# Nanobody mutations against a Sphingomonas DUF3168 protein

The target is a DUF3168 domain-containing protein from Sphingomonas.

Target sequence: MTPQDAIAGAVRAALAGRATLAAQVNGVFDAPPVRAARPYLLVDEPVLTDWSTKDQDGREVRIAVLVQDSGPTRGRVRGLAADVEAAVGAMSPALAGGWRIVSRVLLRNRVVAEDEMRLSAVVEFRVRMLRTAA

Starting nanobody, numbered sequentially along the chain: QVQLVESGGGVVQPGRSLRLSCAASGFTSILFELGWYRQAPGKQRELVASIGYIFGTINYADSVKGRFTISRDNSKNTMYLQMNSLKPEDTAVYYCAKESTRAYDDETYWGQGTQVTVSS

Structure prediction before any mutation:
Amino acid sequence: MTPQDAIAGAVRAALAGRATLAAQVNGVFDAPPVRAARPYLLVDEPVLTDWSTKDQDGREVRIAVLVQDSGPTRGRVRGLAADVEAAVGAMSPALAGGWRIVSRVLLRNRVVAEDEMRLSAVVEFRVRMLRTAA
Amino acid sequence: QVQLVESGGGVVQPGRSLRLSCAASGFTSILFELGWYRQAPGKQRELVASIGYIFGTINYADSVKGRFTISRDNSKNTMYLQMNSLKPEDTAVYYCAKESTRAYDDETYWGQGTQVTVSS
């Protein structure tokens, strides 16, 4: 299992396991859907860089989750963004493939408006994860 | 590896049109903006037009509003700049650029540039 698969799967599992998100969103996607009603979530492709030690494989990972919402007011998109932040912030450190999260830091949680009716949020984390080398 | 390749430049008379293309490859993130910049001899590089990938926000420099149109075709990973009613002042090297909108990522990738010359 690649480290990309391990962290992407963990993010999706954390989002799916948050009841307040599951009740409100119409799906969690890893690419812009052709036809999906807002609100929905997009998990951007993680960006990984080497963070290895002499005896452990390591990756520093930039994670971004987008909330694609609609409506005239920002209450729902803000609430969804807060739920995404909480879900990713609380996700299990034990990942697939023997990877383990050793730190995570919120980088940014921001609301973006395309127009009065198309609202989005971007929630970004930096994660550092290790696996004991064989 | 991010690669941006411009094409469509040339020499044209005032009042004519050109269409620039930027073929983009080598990126996997959806959090970025694409833009056209230009640099005339002896001047600083300036933004001409930009378009966001996810958010779709379009911006134009005041000097080109109403004459230039930015667009993109995501199926071909190609951005376009339609330049109408060209003036001698539009003479410059035009560059395609990709700018990340991710947090703490201020990396900008540039193409090699394509020359546009507007003269009689």

All structures and outcomes here are computed predictions, plausible but untested by experiment.

## The CDR loops along the target's strands

Problem: Do S29Y and I30F, both in CDR1, cost the starting design any binding?

Solution: Yes, predicted binding falls sharply. Originally, binder Ser29 and the Ile30 backbone hydrogen-bond to target Asp44, which Ile30 also rests against. The variant cannot be placed reliably. Two aromatic rings may crowd this spot, though their effects cannot be separated. The starting design remains the incumbent, the best so far.

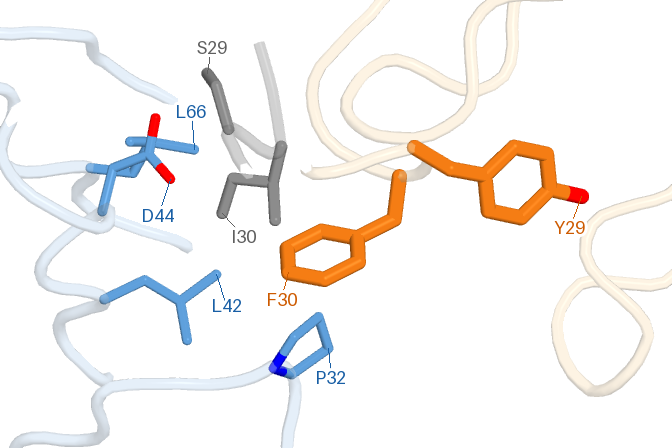
S29Y and I30F are overlaid on the earlier pose, with old side chains gray, new ones orange, and target Pro32, Leu42, Asp44 and Leu66 blue. The close-ups each come from a single predicted structure, whose polar contacts are dashed; some don't hold up in repeat predictions, and the text doesn't count them.

Problem: What is the net effect of T101A and D105W in CDR3?

Solution: A large predicted loss. Binder Thr101 makes backbone hydrogen bonds to target Arg108 and Arg110, while binder Asp105 only grazes target Arg62. No dependable pose emerges afterward. Alanine could keep backbone bonds, so the cause may be altered loop shape or a bulky ring replacing a negative charge near arginines.

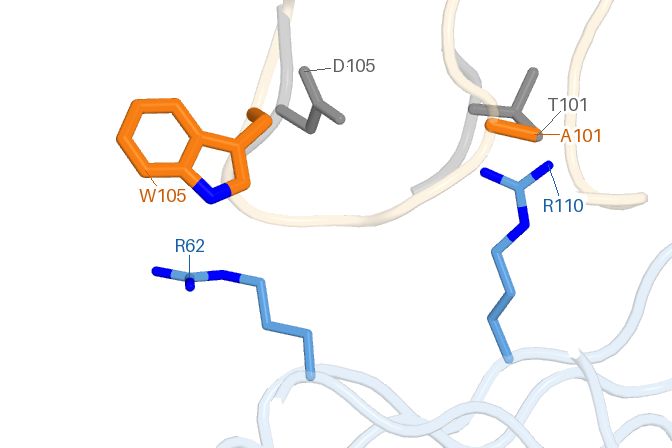
T101A and D105W appear with target Arg62 and Arg110.

Problem: If T28S were made in CDR1, would binding suffer?

Solution: Yes, severely, according to the prediction. Binder Thr28 lies against target Glu45, whereas the serine variant has no clear placement. Serine keeps the hydroxyl but lacks a methyl group, which may support packing or loop shape. This contact hardly explains so large a drop.

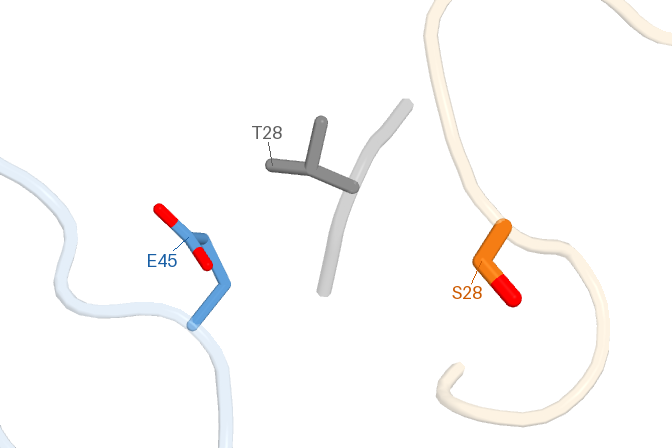
T28S is overlaid on the earlier pose beside target Glu45.

Problem: Can I order F55L with A103R without worrying about losing binding?

Solution: No, binding is expected to drop steeply. In CDR2, Phe55 covers target Val112, Glu114 and Ser120. In CDR3, Ala103 sits against target Arg108 and bonds through its backbone to Arg62 and Glu124. The variant's contacts are uncertain. The new arginine might repel the target's arginines, but neither mutation is tested alone.

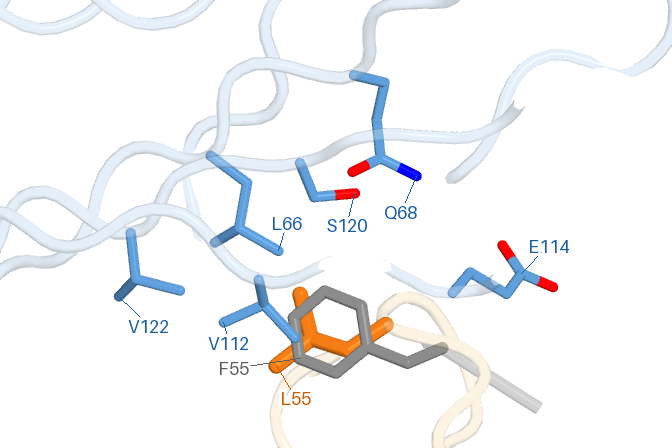
F55L appears with target Leu66, Val112, Glu114 and Ser120.

Problem: Suppose S29N and D105N are introduced. What happens to binding?

Solution: Modelled binding decreases greatly. Binder Ser29 hydrogen-bonds to target Asp44, and binder Asp105 brushes target Arg62, but the variant has no trustworthy pose. Asparagine may fit the first bond poorly, or neutralizing position 105 may weaken attraction to the arginine.

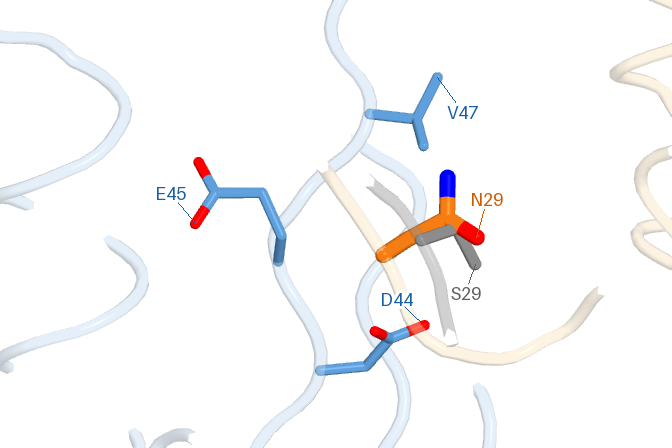
S29N appears with target Asp44, Glu45 and Val47.

## Around target Pro32, Leu66 and Leu107

Problem: Do I30V and Y104F cost us any binding?

Solution: No, they bring a large predicted gain, and this variant becomes the incumbent. Binder Val30 keeps the backbone bond to target Asp44, while its packing shifts from Asp44 to nonpolar Pro32 and Leu66, plausibly better partners for a hydrocarbon. Binder Phe104 meets target Leu107 as tyrosine did, without the hydroxyl. Meanwhile, binder Arg102 loses its salt bridge to target Asp44 and its bonds to the Glu45 and Arg62 backbones. Neither mutation can take sole credit.

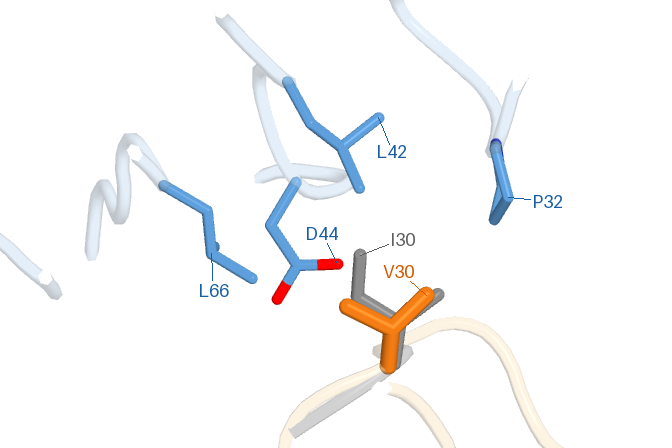
I30V appears with target Pro32, Leu42, Asp44 and Leu66.

Problem: What is the net effect of giving the incumbent F55Q?

Solution: A heavy loss in computed binding. Binder Phe55 now spans target Leu66, Val112, Glu114, Ser120 and Val122. With glutamine, no convincing arrangement is found. A polar amide probably suits this largely hydrophobic patch poorly.

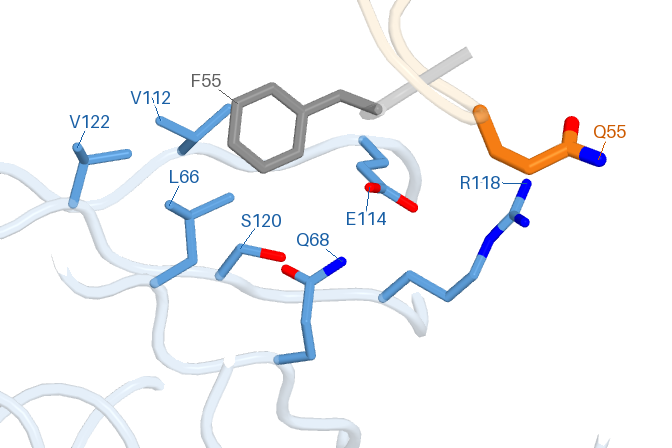
F55Q is overlaid on the earlier pose near target Leu66, Val112, Glu114 and Val122.

Problem: If V30A were made, would binding suffer?

Solution: Yes, it is predicted to suffer badly. Binder Val30 touches target Pro32 and Leu66 and bonds through its backbone to Asp44. The alanine variant cannot be positioned with confidence. A lone methyl group is probably too small to fill the space.

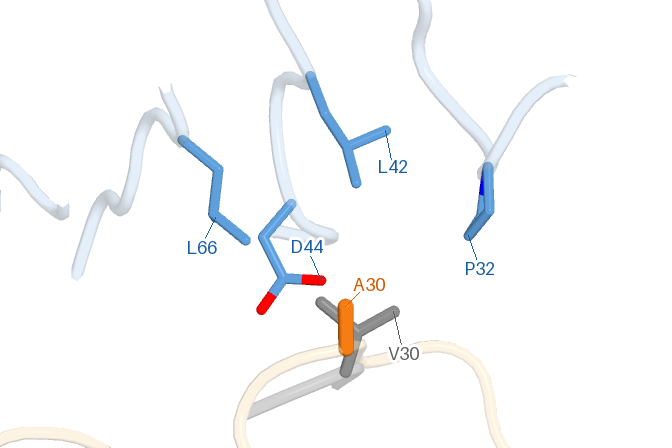
V30A appears with target Pro32, Leu42, Asp44 and Leu66.

Problem: Can I order V30Y with R102S and count on keeping binding?

Solution: No, expected binding is far weaker. Binder Tyr30 keeps target Pro32 and the Asp44 bond but trades Leu66 for Ala31 and Leu42. Binder Ser102 hydrogen-bonds to target Glu124, whereas arginine leaned on Val47. Elsewhere, binder Phe104 gains contacts with target Arg62 and Glu124, binder Ile54 leaves target Pro32, and binder Ala103 loses its bond to target Arg62. The new contacts apparently fail to repay the rearrangement.

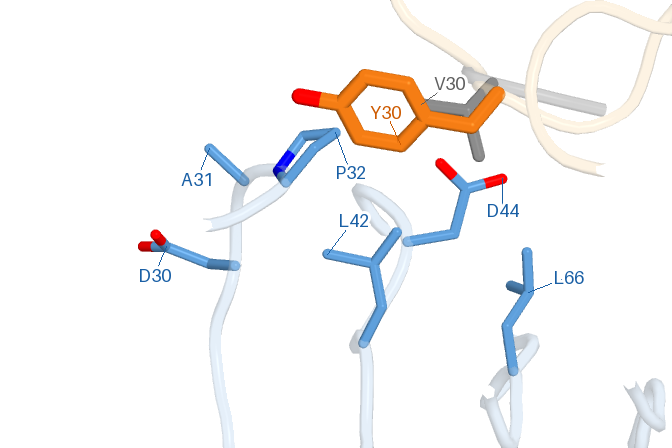
V30Y appears with target Ala31, Pro32, Leu42, Asp44 and Leu66.

Problem: What happens to binding if V30E and A103Q are introduced?

Solution: Predicted binding decreases sharply. Binder Val30 nestles against target Pro32 and Leu66, and binder Ala103 against target Arg108. Where their replacements sit is unresolved. Glutamate would bring a negative charge to nonpolar surface beside target Asp44, a plausible penalty, though glutamine may contribute.

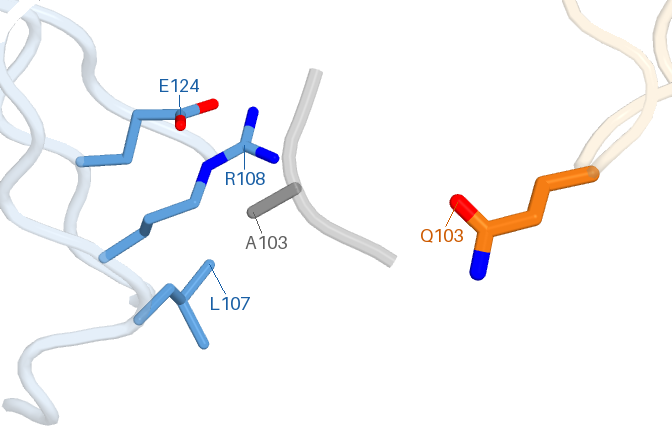
A103Q is overlaid on the earlier pose near target Leu107, Arg108 and Glu124.

## CDR2 and the patch around target Val112

Problem: Does F55I cost us anything in binding?

Solution: No, modelled binding improves, and F55I joins I30V and Y104F in the incumbent. Binder Ile55 keeps target Leu66, Val112 and Ser120 but gives up the ring's packing against Glu114 and Val122. The backbones of binder Ile54 and Gly56 gain hydrogen bonds to target Gln68 and Glu114, respectively, and binder Leu31 shifts from target Leu66 to Asp44. A compact hydrophobic side chain may let the CDR2 backbone settle closer.

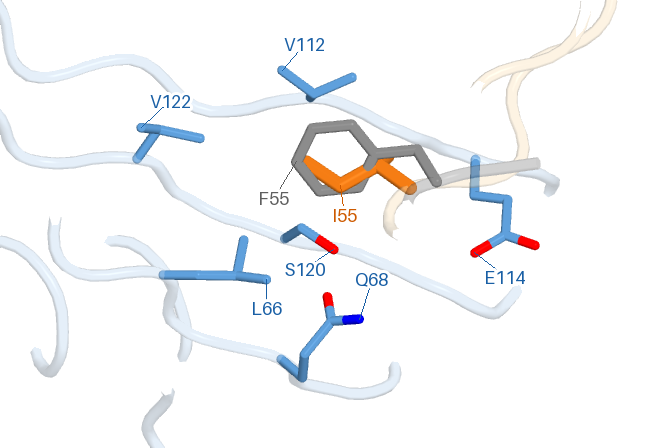
F55I appears with target Leu66, Gln68, Val112, Glu114 and Ser120.

## The CDR3 and CDR1 contacts

Problem: What is the net effect of F104M?

Solution: Essentially none is predicted, so the incumbent stays. Like phenylalanine, binder Met104 rests on target Leu107 and makes a backbone hydrogen bond to Arg62. Hydrophobic contact seems sufficient here, with no need for a ring.

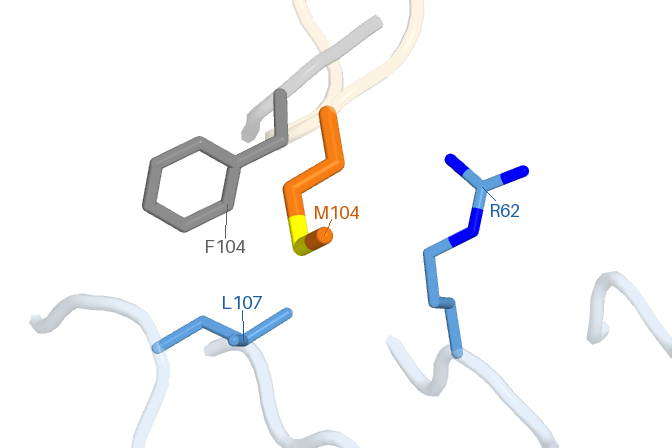
F104M appears with target Arg62 and Leu107.

Problem: If V30H and L31D were made, would binding suffer?

Solution: Yes, computed binding falls a long way. Binder Val30 contacts target Pro32 and Asp44, while binder Leu31 lies against target Asp44 and Val122. The variant yields no reliable pose. Both mutations replace hydrophobic side chains with polar ones, and the new aspartate may also repel target Asp44.

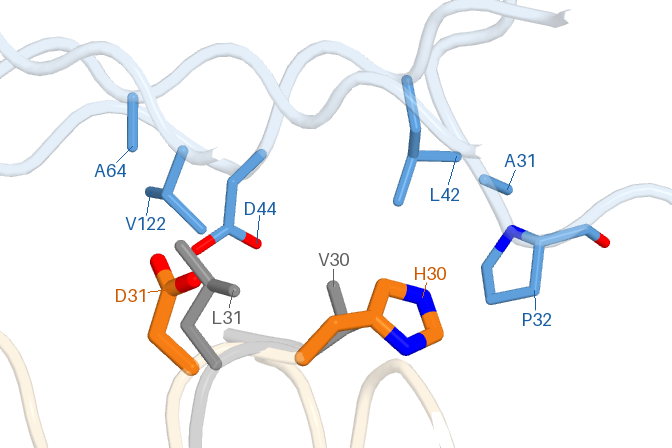
V30H and L31D are overlaid on the earlier pose near target Pro32, Asp44 and Val122.

Problem: Can I order A103L without worrying about binding?

Solution: Yes, binding is expected to hold about steady, and the incumbent keeps alanine. Binder Leu103 retains contact with target Leu107 and Arg108 and the backbone bond to Glu124. It adds packing against Glu124 and a backbone bond to Arg62, which binder Phe104 now also presses against. The contacts do not explain why these additions bring no gain.

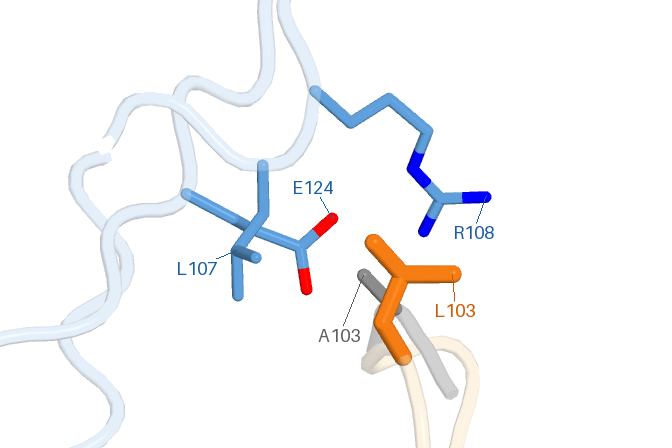
A103L appears with target Leu107, Arg108 and Glu124.

Problem: Suppose V30W and L31V are introduced. What happens to binding?

Solution: Predicted binding decreases greatly. Binder Trp30 keeps valine's contacts, adds packing against target Ala31, Leu42 and Asp44, and hydrogen-bonds to the backbone of target Asp30. Binder Val31 stays on target Asp44 but exchanges Val122 for Leu66. Accommodating the large ring may strain CDR1, or leucine's reach may be missed. The contacts do not settle which.

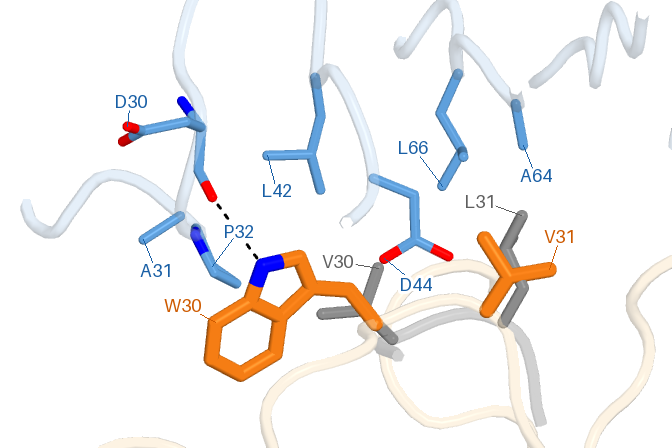
V30W and L31V appear with target Asp30, Ala31, Pro32, Leu42, Asp44 and Leu66.

## The whole interface

The best design carries I30V, F55I and Y104F. Its interface is confidently modelled, and its predicted binding is far better than the starting design's.

Final sequence: QVQLVESGGGVVQPGRSLRLSCAASGFTSVLFELGWYRQAPGKQRELVASIGYIIGTINYADSVKGRFTISRDNSKNTMYLQMNSLKPEDTAVYYCAKESTRAFDDETYWGQGTQVTVSS

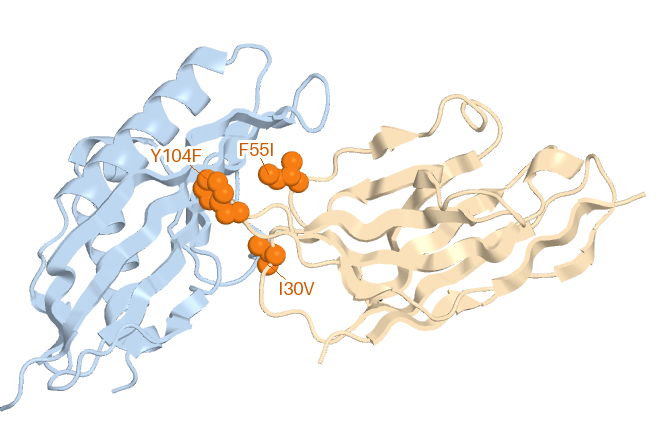
The final complex shows the target in pale blue and the binder in pale orange, with the I30V, F55I and Y104F side chains as orange spheres.

In CDR1, the predictions favor keeping Thr28, Ser29 for its bond to target Asp44, and hydrophobic Val30 and Leu31 against target Pro32 and Val122. They disfavor alanine at position 30. Aromatic or charged residues there also fare badly, though always alongside a second mutation.

In CDR2, they favor hydrophobic Ile54 and Ile55 around target Leu66. At position 55, isoleucine beats phenylalanine, and polar glutamine is one to avoid.

In CDR3, they favor preserving the backbone bonds from positions 101, 103 and 104, with alanine or leucine at 103 and phenylalanine or methionine at 104 beside target Leu107. Binder Arg102 forms its salt bridge to target Asp44 in the final design, although that contact varies between models. Overall, the predictions favor snug hydrophobic side chains and backbone hydrogen bonds over bulk that merely adds contacts.